Designing a nanobody against a Uma2 family endonuclease

The target, a Uma2 family endonuclease from Chloroflexota, or possibly one domain of it: MIAEAVEPTNQVELTRHRFSVGEYLRIVEASLLGEDSRVELLWGEIVETSPIHVAHTSTLNQSVWLLTNILGKQVILGVQNPVQLDDKSLPQPDVAVLQFQNDFYKEQYPGSDDTLLLNEVADSSLRYDQRIRSKLYGAAGIADYWIVNLSARQIEVYREPQQDGYRTVTRYAPGESLLPLAITDVSLSASEILGMAA

The starting nanobody: QVQLVESGGGLVQPGGSLRLSCAASRSILGSLATGWYRQAPGKERESVASHILGGLTLYADSVKGRFTISRDNAKNTVYLQMNSLKPEDTAVYYCTTLESTAPPLSWGQGTQVTVSS

A model of the two together, with the target as the first chain:
């Protein structure tokens, strides 16, 4: 019996398949991603996302309530619904502030040109939101991207999109106010978004 | 259309194990996904486990840690190893495959798994 060290030279080089949105949706519609899985498509890769906890859920509810009351019928809010950024990317942001459209995007996912603001509530997902999502959203030209950073009790606002992310990041603490880039006649309290006493 | 034949079902006591097999009539190497569904009487069919092209495997929360999907591409066979079986796992189990360009899912006839004392 000859014993030899295992060499990778006989392995087939594995090229990871890069899924189109169409291919991904076929898998989703076939329920082959499981009904309990949390996944999204980023640059052709199917990525599992972190579980949602109570603090994340309550902050998300409050953000939706605040944005609805302040922005009214001028926009449509997509809550944990896909946004199609290109033919290989279909992320599922916590909140998307979308241009108003009479059919409520019944026939197609909203795209980058439809998106006024993306808002992510970050707890266990902070590094993913800061590193992966910021690069994706920046490369897609999303002009205004917010991370509600629960652990640091601040809101990170990313602006001036570029191919590798954003040129500008501004941080807002409790007691400060911030404005959506596209909707400048409103002001939002960082304390209220973070779920703190105003 | 690929033809799928499931086998390996049967009667088993709670805590027991079964290995389901799904033989495909031709190569499944390039399929977008292969997977297992189950349907208990009076309930909707539900996804149990999936093997996505490129190696990602996904499981229903109710079976995570107990079930393992795998493939043997040389035999054109998909497996579902089911351990620590519970009465709630009683169902007909169906193998599926989704092709990249073709019509909807291919399905087999199913195999019955019964978990009871």
């Amino acid at each position: 019996m000859i014993a030899e060290a295992v060499e990778p030279t006989n392995q087939v080089e594995l090229t990871r398949h890069r899924f189109s949105v169409g291919e991904y949706l076929r898998i989703v519609e076939a329920s082959l991603l499981g009904e309990d899985s949390r996944v999204e498509l980023l640059w052709g890769e199917i990525v599992e996302t972190s579980p949602i906890h109570v603090a994340h859920t309550s902050t998300l509810n409050q953000s939706v309530w605040l944005l609805t009351n302040i922005l009214g019928k001028q926009v449509i809010l997509g809550v944990q619904n896909p946004v199609q950024l290109d033919d290989k990317s279909l992320p599922q942001p916590d909140v998307a502030v979308l241009q108003f459209q009479n059919d409520f995007y019944k026939e197609q996912y909203p795209g980058s040109d439809d998106t006024l603001l993306l808002n992510e509530v970050a707890d266990s997902s902070l590094r993913y939101d800061q590193r992966i999502r910021s690069k994706l959203y920046g490369a897609a030209g999303i002009a205004d991207y917010w991370i509600v950073n629960l652990s640091a009790r601040q809101i990170e606002v990313y602006r001036e999109p570029q191919q590798d992310g954003y040129r500008t990041v501004t941080r807002y603490a409790p007691g400060e106010s911030l404005l959506p880039l596209a909707i400048t006649d409103v002001s939002l309290s960082a304390s209220e978004i973070l779920g703190m006493a105003a | 259309q690929v033809q799928l034949v499931e086998s390996g079902g049967g009667l088993v006591q709670p805590g027991g194990s079964l290995r389901l097999s799904c033989a495909a009539s031709r190569s499944i190497l390039g399929s977008l996904a292969t997977g297992w569904y189950r349907q208990a009487p009076g309930k909707e069919r539900e996804s149990v486990a999936s093997h996505i092209l490129g190696g990602l495997t996904l499981y229903a929360d109710s079976v995570k840690g107990r079930f393992t999907i795998s493939r043997d591409n040389a035999k054109n066979t998909v497996y579902l190893q089911m351990n620590s079986l519970k009465p709630e796992d009683t169902a007909v189990y169906y193998c599926t495959t989704l092709e990249s360009t073709a019509p909807p899912l291919s399905w087999g006839q199913g195999t019955q798994v019964t978990v009871s004392s």

The site comprises target E23, R26, I27 and A30 in helices, I46 in a strand, and H17, F19, S31, L32, L33 and D36 in loops. Numbering runs sequentially along each chain, without an antibody scheme. All structures and binding changes here come from computation, not observation. Every replacement is in the binder, and each design is compared with the template, the best design so far.

1. Q: What does A102S do in CDR3? A: Predicted binding is about the same, so the template stays. Both alanine and serine hydrogen-bond to target R26 through the backbone, which probably makes the side chain matter little.

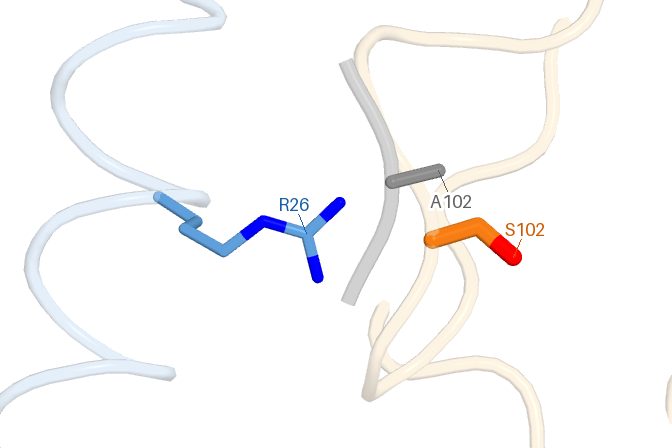
A102S near target R26, with the old side chain gray, the new one orange and target residues blue. The close-ups each come from a single predicted structure, whose polar contacts are dashed; the text counts only contacts that most of the models share.

2. Q: How does I52K/S100D, in CDR2 and CDR3, fare? A: It is expected to hurt and is dropped. Binder I52 packs against target F19, I27 and L33, while S100 only grazes R26. The variant has no reliable pose. Putting lysine into that nonpolar patch may be costly, but the two replacements cannot be separated.

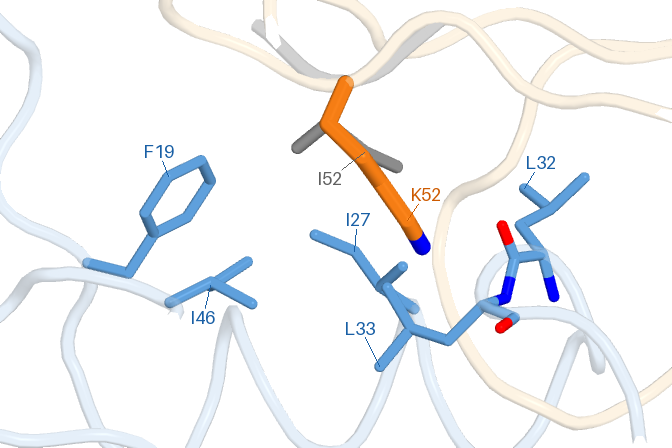
I52K overlaid on the template pose, with target F19, I27 and L33.

3. Q: What about A33L in CDR1? A: The modelled interaction gets stronger, and this becomes the template. Alanine touches target L32, whereas leucine packs against target A30 and S31 in a shifted pose. Binder S47 gains packing on target L32 and Y37 loses it, while S47 and S50 lose hydrogen bonds to the target backbone. The larger side chain may fit well enough to outweigh those losses.

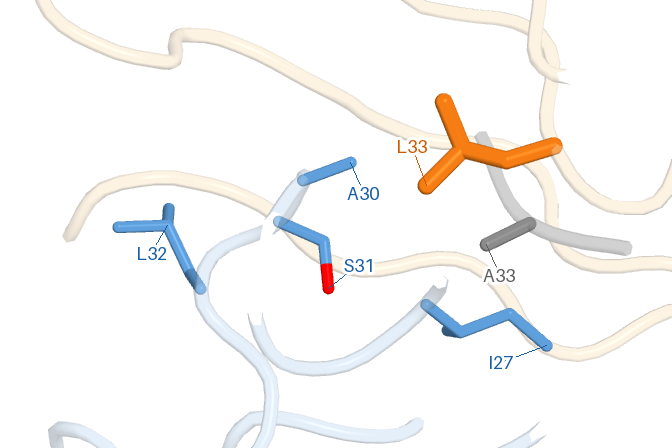
A33L beside target I27, A30, S31 and L32.

4. Q: What follows from T57K in CDR2? A: Predicted binding is much weaker, so threonine stays. It only brushes target A3, and the lysine variant cannot be placed confidently. That marginal contact does not explain so large a loss.

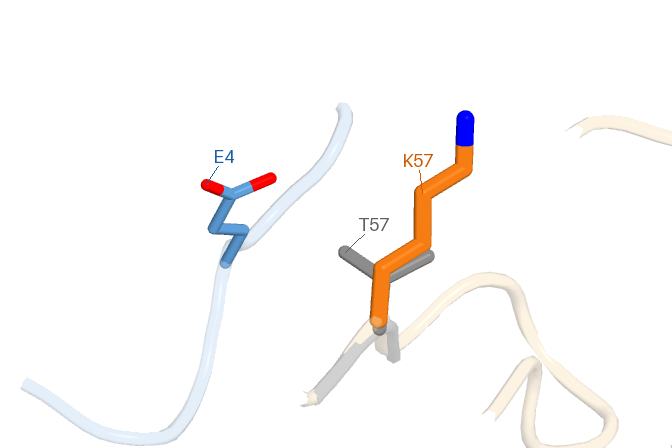
T57K overlaid on the template pose, near target E4.

5. Q: What happens with L33W/L53Y, in CDR1 and CDR2? A: The pair is computed to be highly unfavorable and is discarded. Binder L33 rests against target A30 and S31, and L53 against target H17 and F19. With the aromatics, no dependable pose emerges. Either ring might crowd its site.

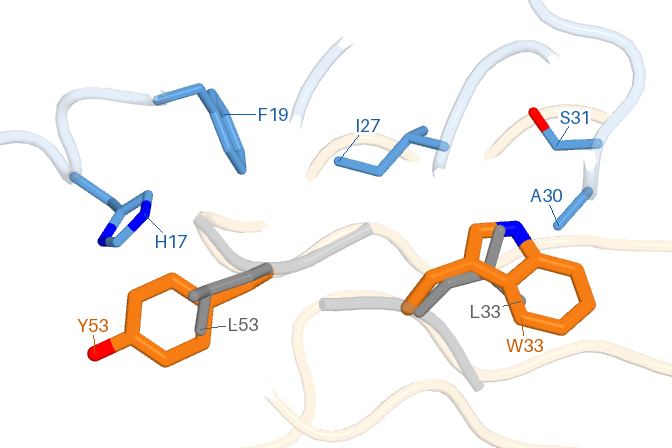
L33W/L53Y overlaid on the template pose, with target H17, F19, A30 and S31.

6. Q: How does S50E in CDR2 compare? A: Predicted binding is essentially unchanged, and serine stays. It scarcely reaches target S31, while glutamate forms a salt bridge with target K135 in a different pose. A new charge pair need not bring a net gain when the binder sits differently.

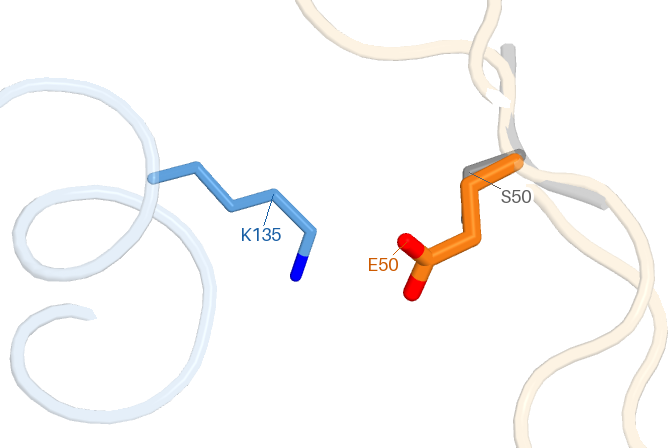
S50E near target K135, with the old binder overlaid on the new pose.

7. Q: And L32Y/L98W, in CDR1 and CDR3? A: This design is expected to be a far weaker binder and is set aside. Binder L32 packs against target F19, E23 and I27, and L98 against R26 and I27. The variant's placement is uncertain. Two larger side chains around target I27 may be too much, though neither can be blamed alone.

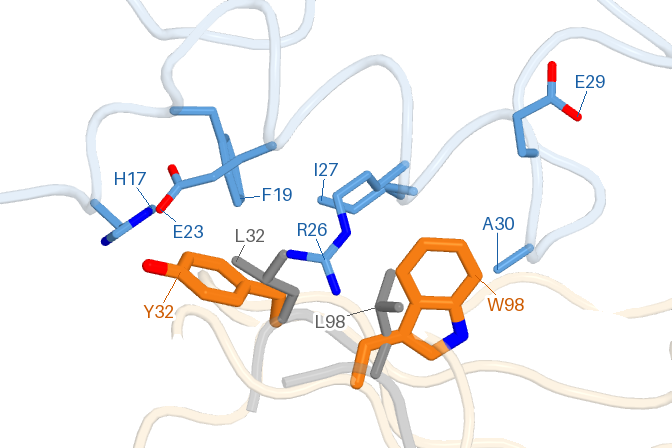
L32Y/L98W overlaid on the template pose, with target F19, E23, R26 and I27.

8. Q: What does L33G do? A: The modelled interaction gets much weaker, so leucine stays. Glycine has no side chain to lay against target A30 and S31, and no convincing pose is found. Lost packing and a more flexible backbone could both contribute.

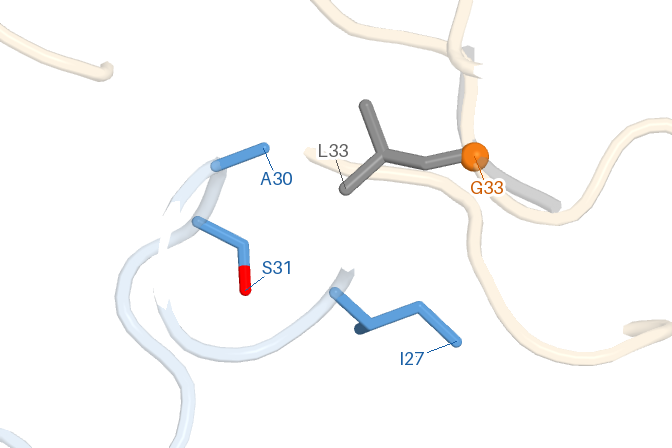
L33G overlaid on the template pose, with target I27, A30 and S31.

9. Q: How about T57R? A: It is expected to hurt and is not kept. Threonine grazes target A3, whereas arginine holds no stable contact. The pose shifts, costing binder L33 its packing on target S31 and binder P103 its backbone hydrogen bond to target R26. Long, positive side chains seem to suit position 57 poorly, perhaps through indirect effects.

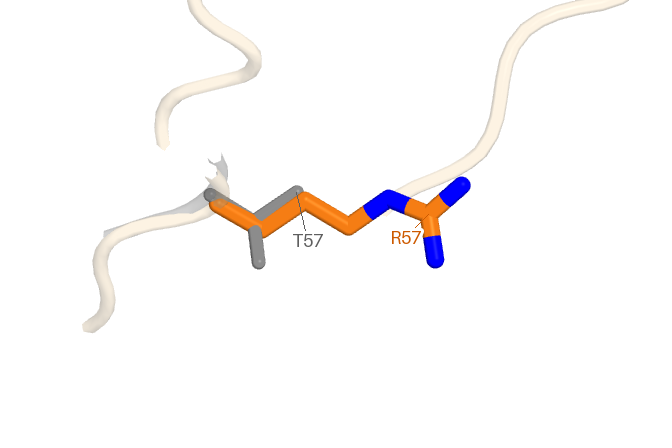
T57R with the old binder overlaid on the new pose and no target residue close enough to draw.

10. Q: What comes of L58V in CDR2? A: It is computed to be favorable and joins A33L in the template. Leucine contacts target I2 and L33, while valine contacts target L32 and L33. The shorter, branched side chain may sit more snugly against these neighboring loop leucines.

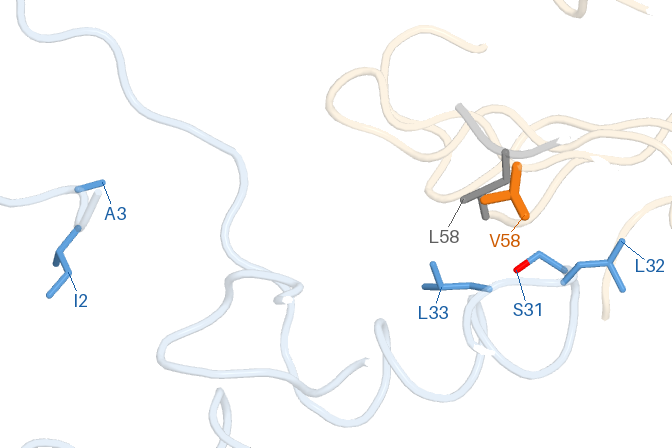
L58V with target I2, L32 and L33.

11. Q: What is the effect of L32K? A: Predicted binding is far weaker, and the template stands. Binder L32 lies against target F19, E23 and I27, but the lysine variant has no trustworthy pose. Although E23 offers an opposite charge, the spot appears to need leucine's nonpolar shape.

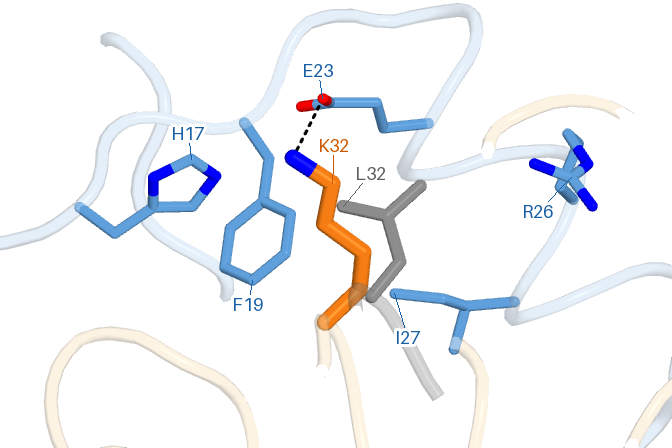
L32K among target F19, E23, R26 and I27.

12. Q: How does L33F fare? A: It is expected to hurt greatly and is dropped. In this template binder L33 packs against target A30, and phenylalanine leaves the pose unresolved. Being hydrophobic seems insufficient here, since a rigid ring may not fit where leucine does.

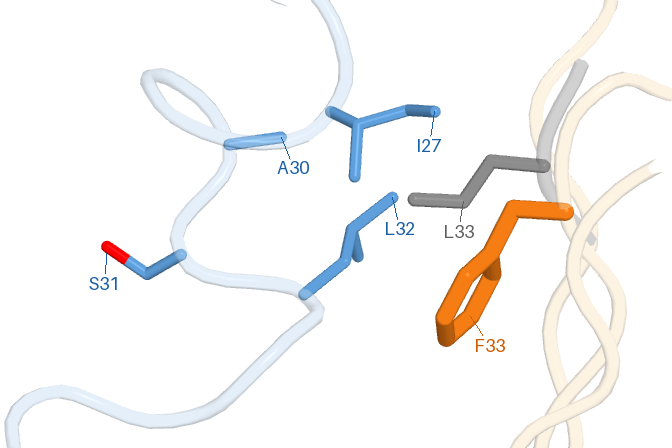
L33F near target I27, A30, S31 and L32.

13. Q: What about L32F/E99Q, in CDR1 and CDR3? A: The modelled interaction gets far weaker, so neither is kept. Binder L32 packs against target F19, E23 and I27, and E99 hydrogen-bonds to R26 through its backbone. The variant cannot be positioned reliably. Glutamine could keep that bond, which casts suspicion on the ring, but losing a negative charge near R26 may also matter.

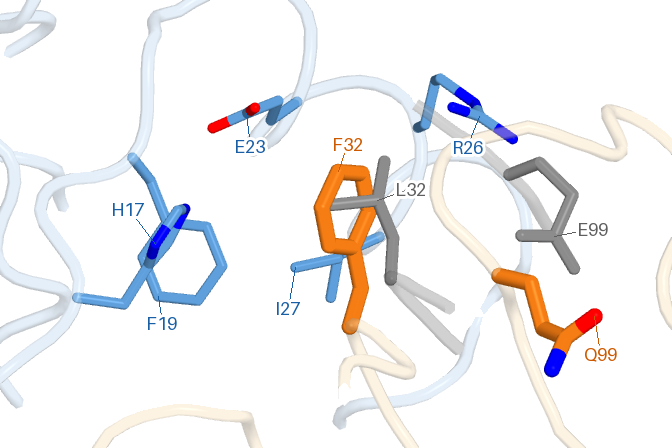
L32F/E99Q with target F19, E23, R26 and I27.

14. Q: What does L33G do with V58 present? A: It is computed to be strongly unfavorable, as before, and leucine stays. The side chain that meets target A30 is gone and the pose is uncertain. Valine at 58 apparently cannot compensate.

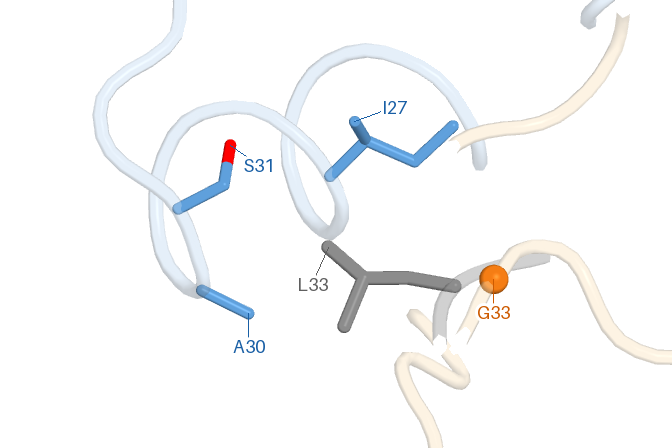
L33G overlaid on the template pose, near target I27, A30 and S31.

15. Q: What happens with G54N/P104G, in CDR2 and CDR3? A: This is expected to be a stronger binder and becomes the template. Neither original residue holds a steady target contact. Binder N54 now packs against target F19 and G104 brushes R26, while L98 loses its contact with target I27. Extra coverage of F19 or a more flexible CDR3 could be responsible, but neither replacement is tested alone.

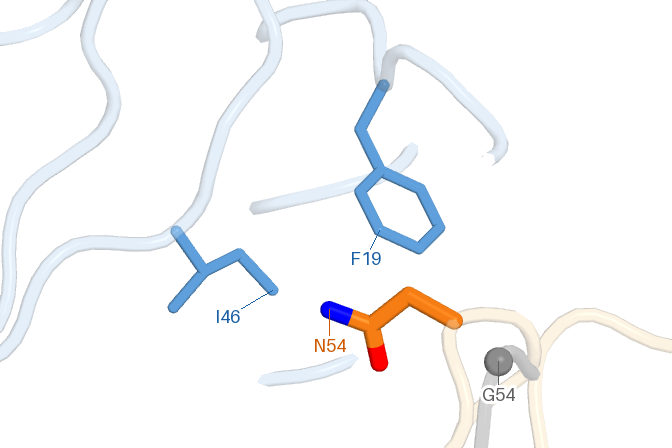
G54N with target F19 and I46.

16. Q: How does L56Y/A102V, in CDR2 and CDR3, compare? A: Predicted binding is about level, so the template stays. Binder L56 lightly touches target L33 and I46. Tyrosine packs against I46 and hydrogen-bonds to its backbone and to target R16. Binder N54 gains packing on R16 and H17 and a hydrogen bond to the H17 backbone, while V102 keeps alanine's backbone bond to R26. Why these additions bring no clear gain is not evident from the contacts.

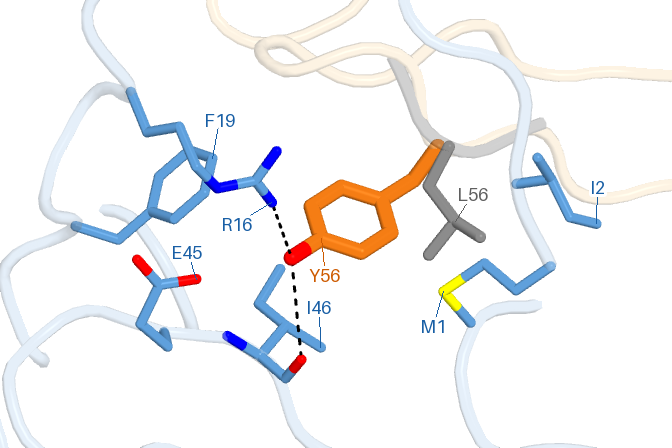
L56Y near target R16, F19 and I46, with the old binder overlaid on the new pose.

The best design overall carries A33L/G54N/L58V/P104G. Its predicted binding is far stronger than the starting nanobody's, and its interface is modelled with moderate confidence.

Its sequence: QVQLVESGGGLVQPGGSLRLSCAASRSILGSLLTGWYRQAPGKERESVASHILNGLTVYADSVKGRFTISRDNAKNTVYLQMNSLKPEDTAVYYCTTLESTAPGLSWGQGTQVTVSS

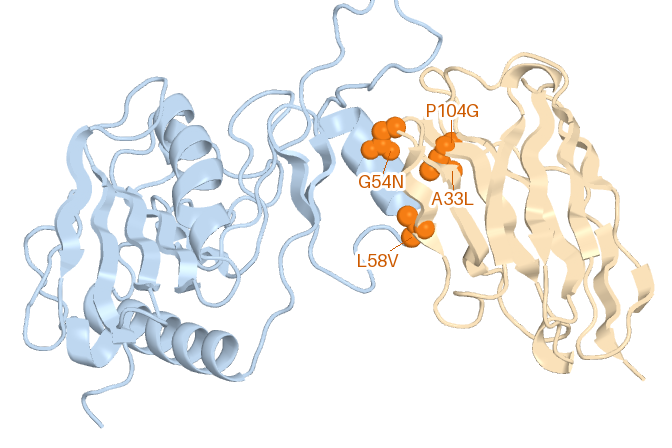
The final complex, with the target pale blue, the binder pale orange and side chains that differ from the start as orange spheres.

The predictions favor medium-sized aliphatic side chains over the target's nonpolar surface. Binder L32 covers target F19, E23 and I27, and binder L33 and L105 meet target A30. Binder I52 packs against target I27 and L33, with V58 against target L32 and L33. Target F19 also takes binder L53 and N54, although the asparagine's own contribution is unproven.

Polar contacts surround this core. The backbones of binder S100 and A102 hydrogen-bond to target R26, and position 102 tolerates serine. Binder Y37 bonds to the backbone of target A30, and K64 forms a salt bridge with target D36, though the like-charged binder D61 lies close by.

The predictions argue against glycine or phenylalanine at binder position 33, lysine at 32, and lysine or arginine at 57. Aromatics at 32, 53 and 98, tryptophan at 33 and lysine at 52 are also suspect, but appear only in paired replacements. Overall, the models favor a close fit in the core over added bulk or extra polar bonds.